Changing a minibinder against a phage portal protein

The target was a phage portal protein from Eubacteriales, possibly a single domain of it.

Target sequence: MSSLKAFLNPVQVENKEVVVSNRFMEEGKVIPFIIRPITQKENEFLIKKYTRKDKKGAENFNRTEYVQALTACAVVFPNLNDAKLQEKYGLGDTEVLKNMLLVGEYATLASEVQTLSGLDTDINEDIEEAKNE

Starting binder: SLEEEIRKELIELMELFMEAEGDPKAQEKIFEAMVDLVAERAKDDDDLKEKFGDFLEDYGRNNGIENAEEFMRKLNQ

The two are predicted to dock like this:
Amino acid sequence: MSSLKAFLNPVQVENKEVVVSNRFMEEGKVIPFIIRPITQKENEFLIKKYTRKDKKGAENFNRTEYVQALTACAVVFPNLNDAKLQEKYGLGDTEVLKNMLLVGEYATLASEVQTLSGLDTDINEDIEEAKNE
Amino acid sequence: SLEEEIRKELIELMELFMEAEGDPKAQEKIFEAMVDLVAERAKDDDDLKEKFGDFLEDYGRNNGIENAEEFMRKLNQ
């Protein structure tokens, strides 16, 4: 009988705690980031948003801004939309991360976001193929 | 600078927005106020209007504001 039950009730990919460094502490305890998986629909939106045509009609993909938006979009905790965080670090979830994190901390978080959604290898290959065509 | 003034006023509204958690109608009104603020204060500066418009579009989406696109039309006029 019908196999639709598996697709109506897929096992959910759980949010993941990510410790990017020991710099984020509360009461002597290191506090992790919490990230969520990114859906295919969300990923397509971000790829389209950061792909622009130049004046000669060629498409240019801004991988740096795309990765920044993908990473920020996945952060469940801390709330990057929080007024206090944006007051300190700048308006926008991507600005908050860029100004809060050291280079290596950022790389760790971005890598974990991509891995949690299964993007780490395929996304790099897709981007490189689009640029070389 | 005008940009810093708008940023500070947006932060104040974002504080109210966060305090209104659990009240979607209040949050919607506060988001509209954010849009109105930018529309008025940046009316003569297309670069600032675009910059803060991009921020507001993301902010509305991130916070599930269902009528965000309707409010955002004020910036594109």

All structures and outcomes here were computed rather than measured, with each effect judged by comparing predicted interfaces.

The first mutant was F52->L/F55->Y/Y59->R, all in binder helix 3. F52 had rested on target loop residue L91, F55 on L91 and G92, and Y59 on target N81. The modelled interface deteriorated sharply, and no reliable binding pose emerged. Disturbing this aromatic group probably removed important packing, though the changes could not be judged separately.

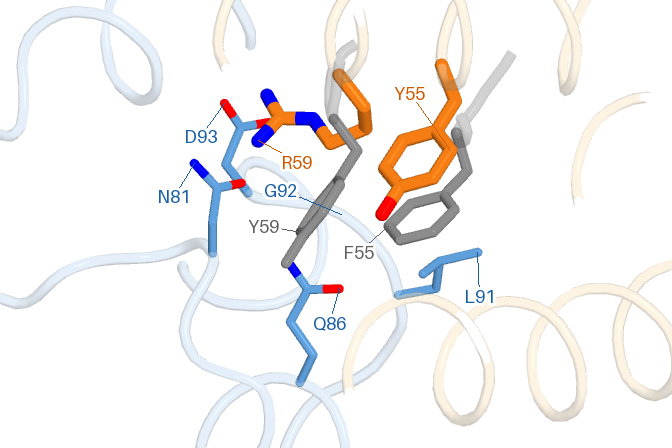
F55->Y and Y59->R near target N81, Q86, L91, G92 and D93, with old side chains gray, new ones orange and target residues blue. Dashes in these pictures mark polar contacts in a single prediction; the description keeps to bonds found in a majority of the models.

R61->E reversed a charge in binder helix 3, where the arginine lay against target F45, close to the similarly charged target K49. This mutant was predicted to bind more weakly. The glutamate kept the F45 contact and formed a salt bridge with K49, so the contacts did not explain the loss.

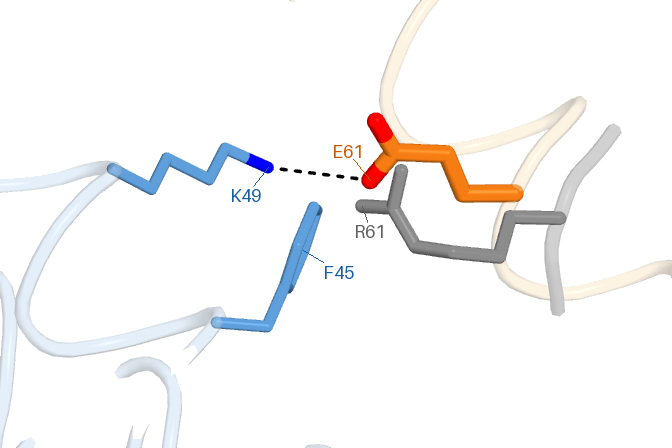
R61->E with target F45 and K49.

Next came E15->F/Y59->Q/N62->A. Binder E15, in helix 1, had touched target A83 near the acidic E87. Y59 had lain against target N81, while N62, in helix 3, hydrogen-bonded to N81 and D93. Predicted affinity was far lower. F15 packed against target A83 and K84, but Q59 and A62 only grazed the target. A loosened hold around N81 was a plausible cause.

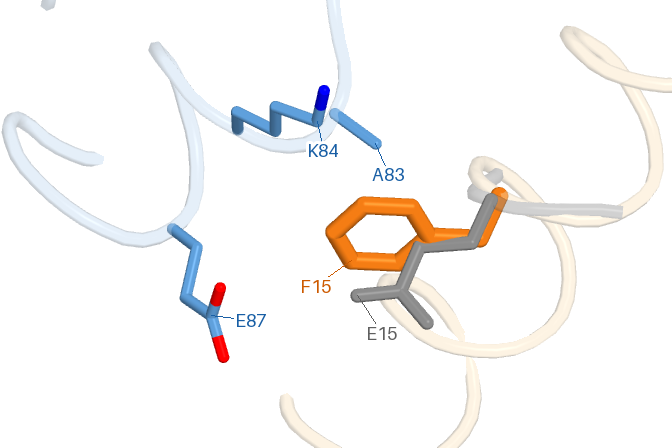
E15->F with target A83, K84 and E87.

F55->T put a small, branched side chain in place of the binder ring covering target L91 and G92. The result was a large predicted loss, with no dependable pose. Threonine was probably too short to cover that stretch of loop.

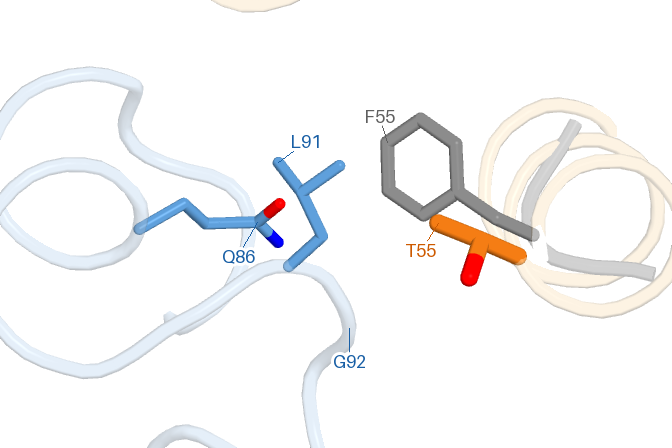
F55->T with target Q86, L91 and G92.

F55->Y added only a hydroxyl to the same ring over target L91 and G92. It underperformed in silico. The tyrosine kept both contacts and hydrogen-bonded to target Q86, but that bond may not have repaid the cost of moving a polar group out of water.

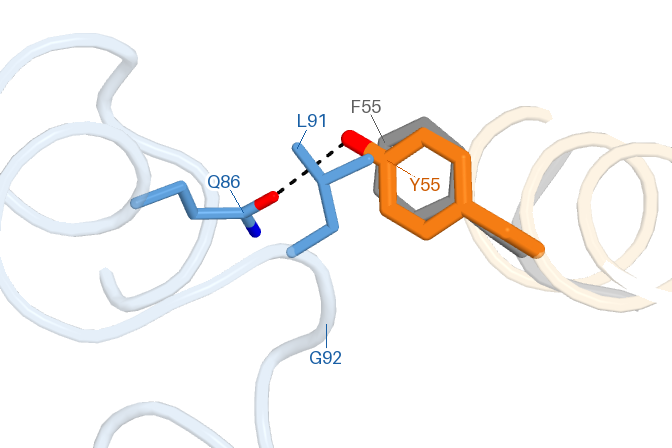
F55->Y with target Q86, L91 and G92.

N63->A trimmed a residue in binder helix 3 that only brushed target N81. Predicted affinity was essentially unchanged, and the starting design remained the parent. Alanine brushed N81 too, suggesting a peripheral position. Binder N62 lost its hydrogen bond to N81 at no apparent cost.

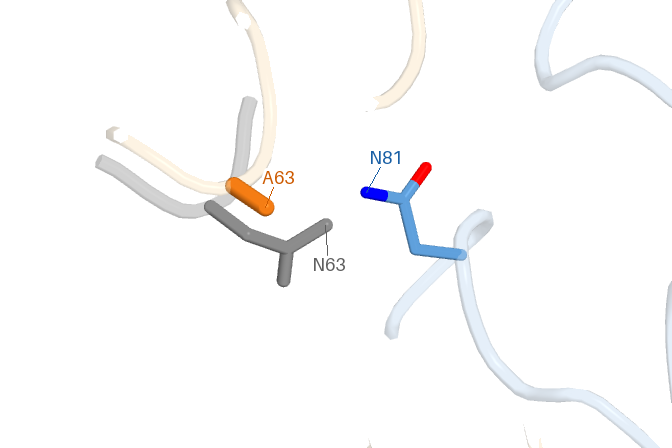
N63->A with target N81.

D58->A removed the acid in binder helix 3 that formed a salt bridge with target K49. The modelled interface held level, and the change was not kept. Alanine made only glancing contact with target D93, but binder E57 now paired with K49 and leaned on target F45, perhaps compensating.

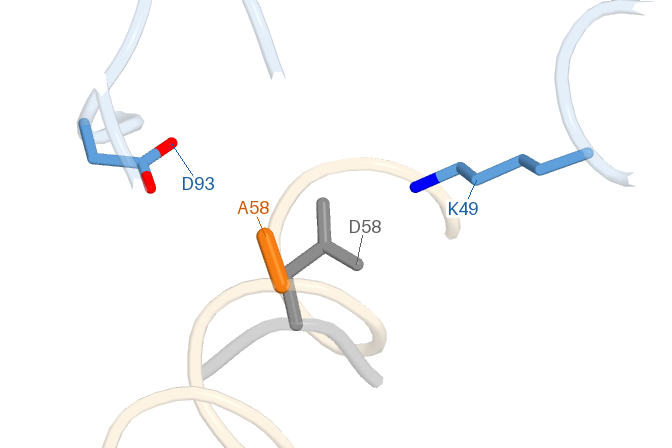
D58->A with target K49 and D93.

E15->K reversed the charge of the binder residue lying on target A83 beside E87. This mutant was predicted to bind more tightly and became the parent. Lysine kept the A83 contact and formed a salt bridge with E87. Turning repulsion into attraction was the likely benefit, even though binder E12 now sat near E87.

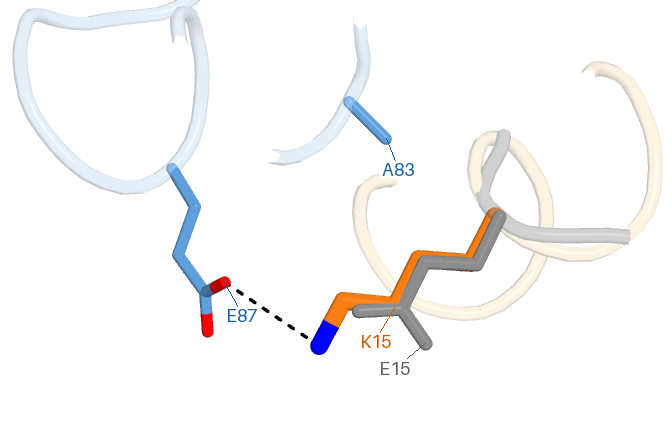
E15->K with target A83 and E87.

Y59->L replaced a binder tyrosine that, in this parent, touched target N81 only lightly. Predicted affinity fell steeply, and the binder could not be placed with confidence. So slight a contact did not explain this, although the ring may have supported the surrounding interface in a way leucine could not.

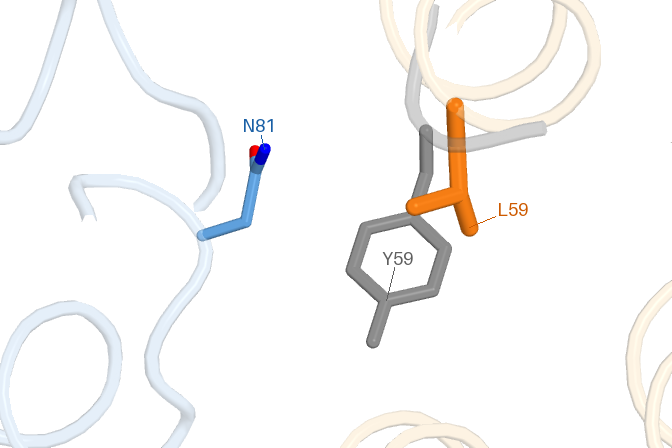
Y59->L with target N81.

D58->I exchanged the binder's salt bridge to target K49 for a branched hydrophobic side chain. There was no clear predicted gain or loss, so the parent stayed. Isoleucine packed against target F45 and K49, while binder D54 and E57 both paired with K49. Neighboring acids again seemed able to stand in.

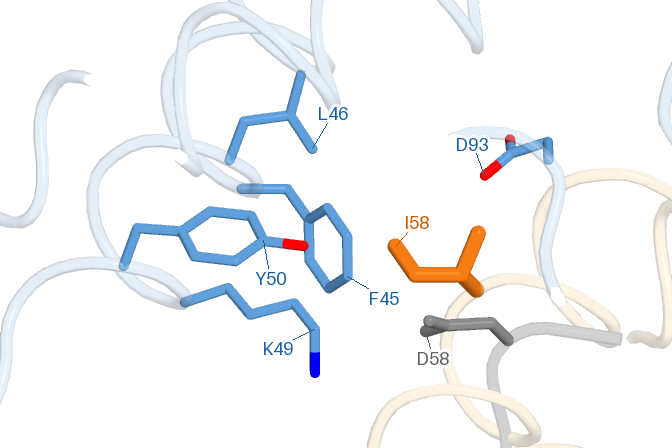
D58->I with target F45, L46, K49, Y50 and D93.

I11->S/M14->S/N62->S put serines into both contacting helices. In binder helix 1, I11 had packed against target Q86, E87 and L91, and M14 against A83 and Q86. N62 had hydrogen-bonded to target N81 and D93. The mutant underperformed badly in silico and gave no trustworthy pose. Serine probably offered too little nonpolar surface and reach, but no single change could be blamed.

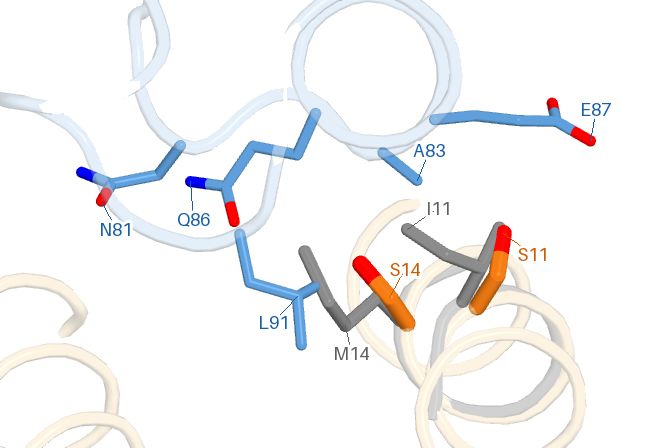
I11->S and M14->S, laid onto the parent's pose, with target N81, A83, Q86, E87 and L91.

In M14->L/K49->R/G64->K, only M14 had a steady target contact, against A83 and Q86. The binder's own K49, in helix 3, and G64, in a loop, had none. The modelled interface improved, and all three changes were carried forward. L14 retained the methionine's contacts, while R49 and K64 still made no steady ones. Binder Y59 now packed against target N81 and hydrogen-bonded to its backbone, though N62 lost its packing there. The less flexible leucine may have seated the helices better, but the credit belonged to the set.

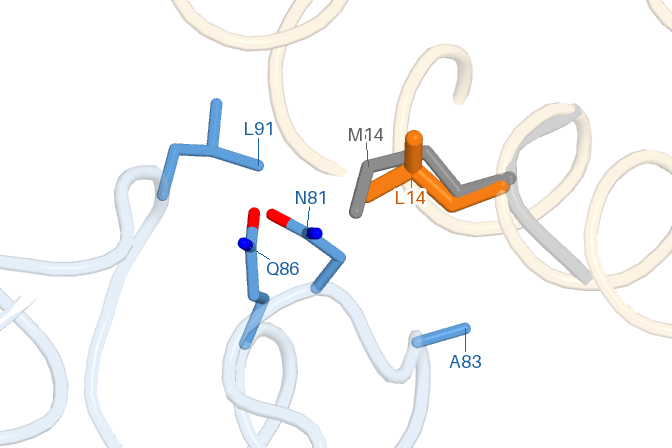
M14->L with target N81, A83, Q86 and L91.

Y59->S/R61->F/N62->K altered the end of binder helix 3. Y59 and N62 had both hydrogen-bonded to target N81, N62 also to D93, and R61 had lain on target F45. A large predicted loss followed. S59 scarcely reached N81, F61 packed against N81 instead of F45, and K62 found no steady partner. Binder M18 also lost contact with target D82. As before, weakened contacts around N81 were a likely contributor.

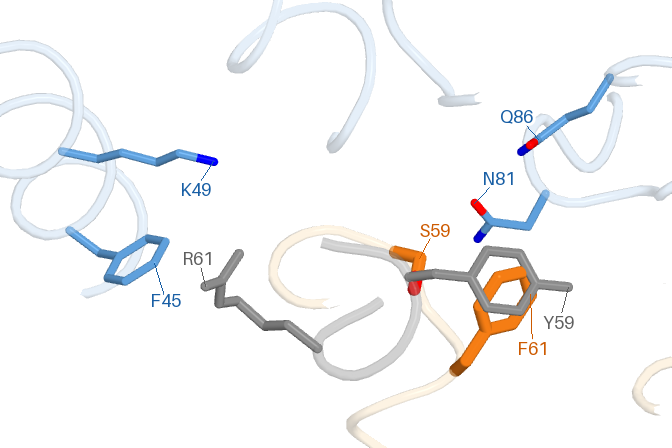
Y59->S and R61->F with target F45, K49, N81 and Q86.

F55->Q placed a flexible amide where the binder's ring met target L91 and G92. It was predicted to bind far more weakly. Glutamine still touched both residues, but the pose shifted. Binder R7 traded its packing on L91 for a hydrogen bond to that residue's backbone and a salt bridge with target E95, and I11 lost target Q86 and E87. The ring had apparently helped hold the whole binder in position.

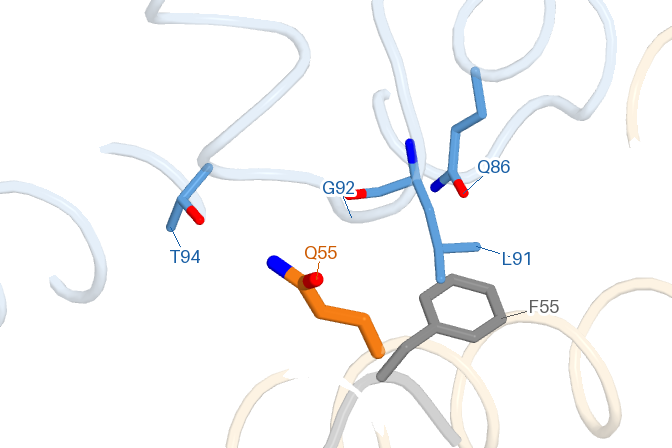
F55->Q with target Q86, L91, G92 and T94.

F55->L kept the binder side chain over target L91 and G92 hydrophobic but made it nonaromatic. The modelled interface deteriorated severely, leaving no credible pose. Since tyrosine had cost less than threonine, glutamine or leucine, the site seemed to need a flat ring, preferably a wholly nonpolar one. Glycine's lack of a side chain leaves backbone that such a ring can lie against.

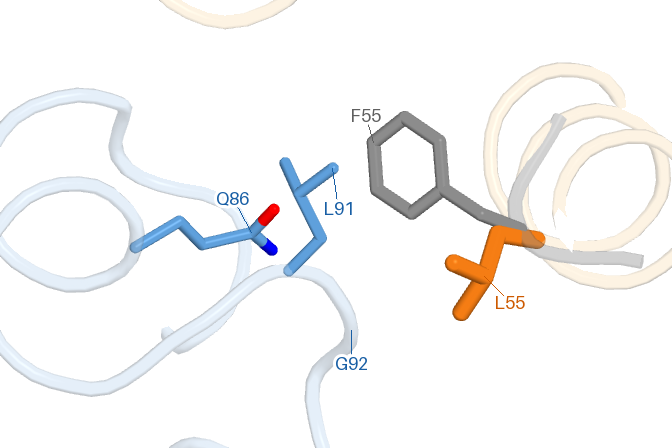
F55->L with target Q86, L91 and G92.

M18->D introduced an acid in binder helix 1, where methionine had rested on target loop residue D82. It outperformed the parent in silico and replaced it. Although close to the like charge of D82, the aspartate hydrogen-bonded to the backbone of target A83. Aspartate often pairs with free backbone NH groups at the start of a helix, which may have outweighed the repulsion. Binder N62 also regained packing on target N81, while Y59 lost its backbone hydrogen bond there.

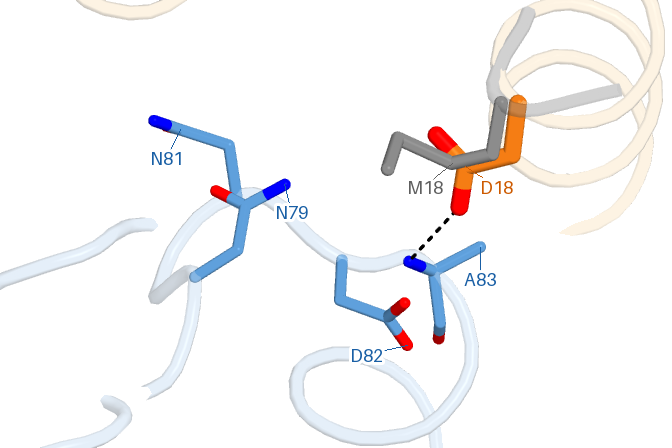
M18->D with target N79, N81, D82 and A83.

D58->L replaced the binder aspartate that paired with target K49 and now also sat near the acidic target D93. Predicted affinity stayed about the same, and the change was dropped. Leucine packed against target F45 and K49, and binder D54 took over the salt bridge. Added packing and relief from D93 probably just offset what was given up.

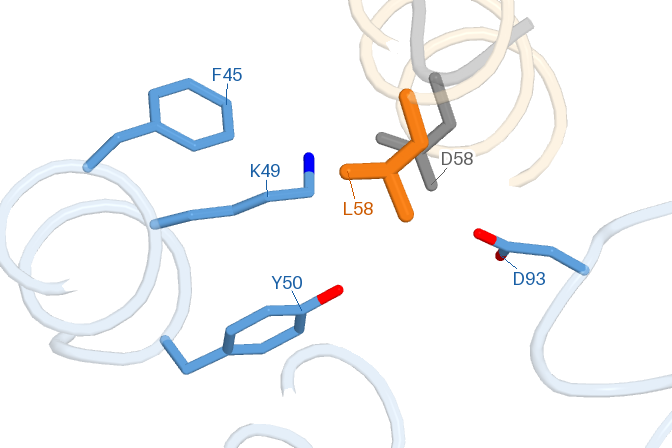
D58->L with target F45, K49, Y50 and D93.

The best design overall was the M18->D mutant, carrying M14->L/E15->K/M18->D/K49->R/G64->K relative to the start. It was predicted to bind far more tightly than the starting binder, with a confidently modelled interface.

Final binder: SLEEEIRKELIELLKLFDEAEGDPKAQEKIFEAMVDLVAERAKDDDDLREKFGDFLEDYGRNNKIENAEEFMRKLNQ

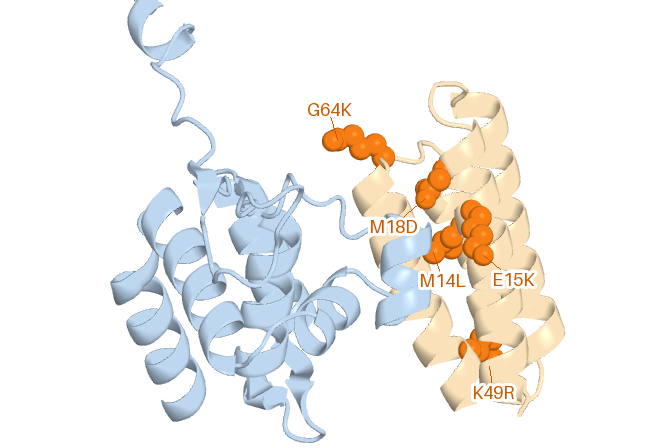
The final complex, with the target pale blue, the binder pale orange and side chains that differ from the start as orange spheres.

For this target, the predictions favored nonpolar cover around its L91 and G92. Binder F55 was central, with R7, L10, I11 and F52 also packing against L91. Along the target helix bearing A83, Q86 and E87, they favored hydrophobic side chains at binder positions 11 and 14, a positive charge at 15 facing E87, and an aspartate at 18 reaching the A83 backbone. Near target N81 they favored keeping Y59 and probably N62, which also hydrogen-bonded to D93, although N62 was only changed alongside other residues.

Binder position 58 tolerated alanine, isoleucine and leucine, apparently because nearby acids could serve target K49, and position 63 tolerated alanine. The predictions argued against replacing F55, especially with a nonaromatic residue, against giving up the ring at 59, and against glutamate at 61. A new salt bridge or hydrogen bond was not by itself enough for a predicted gain.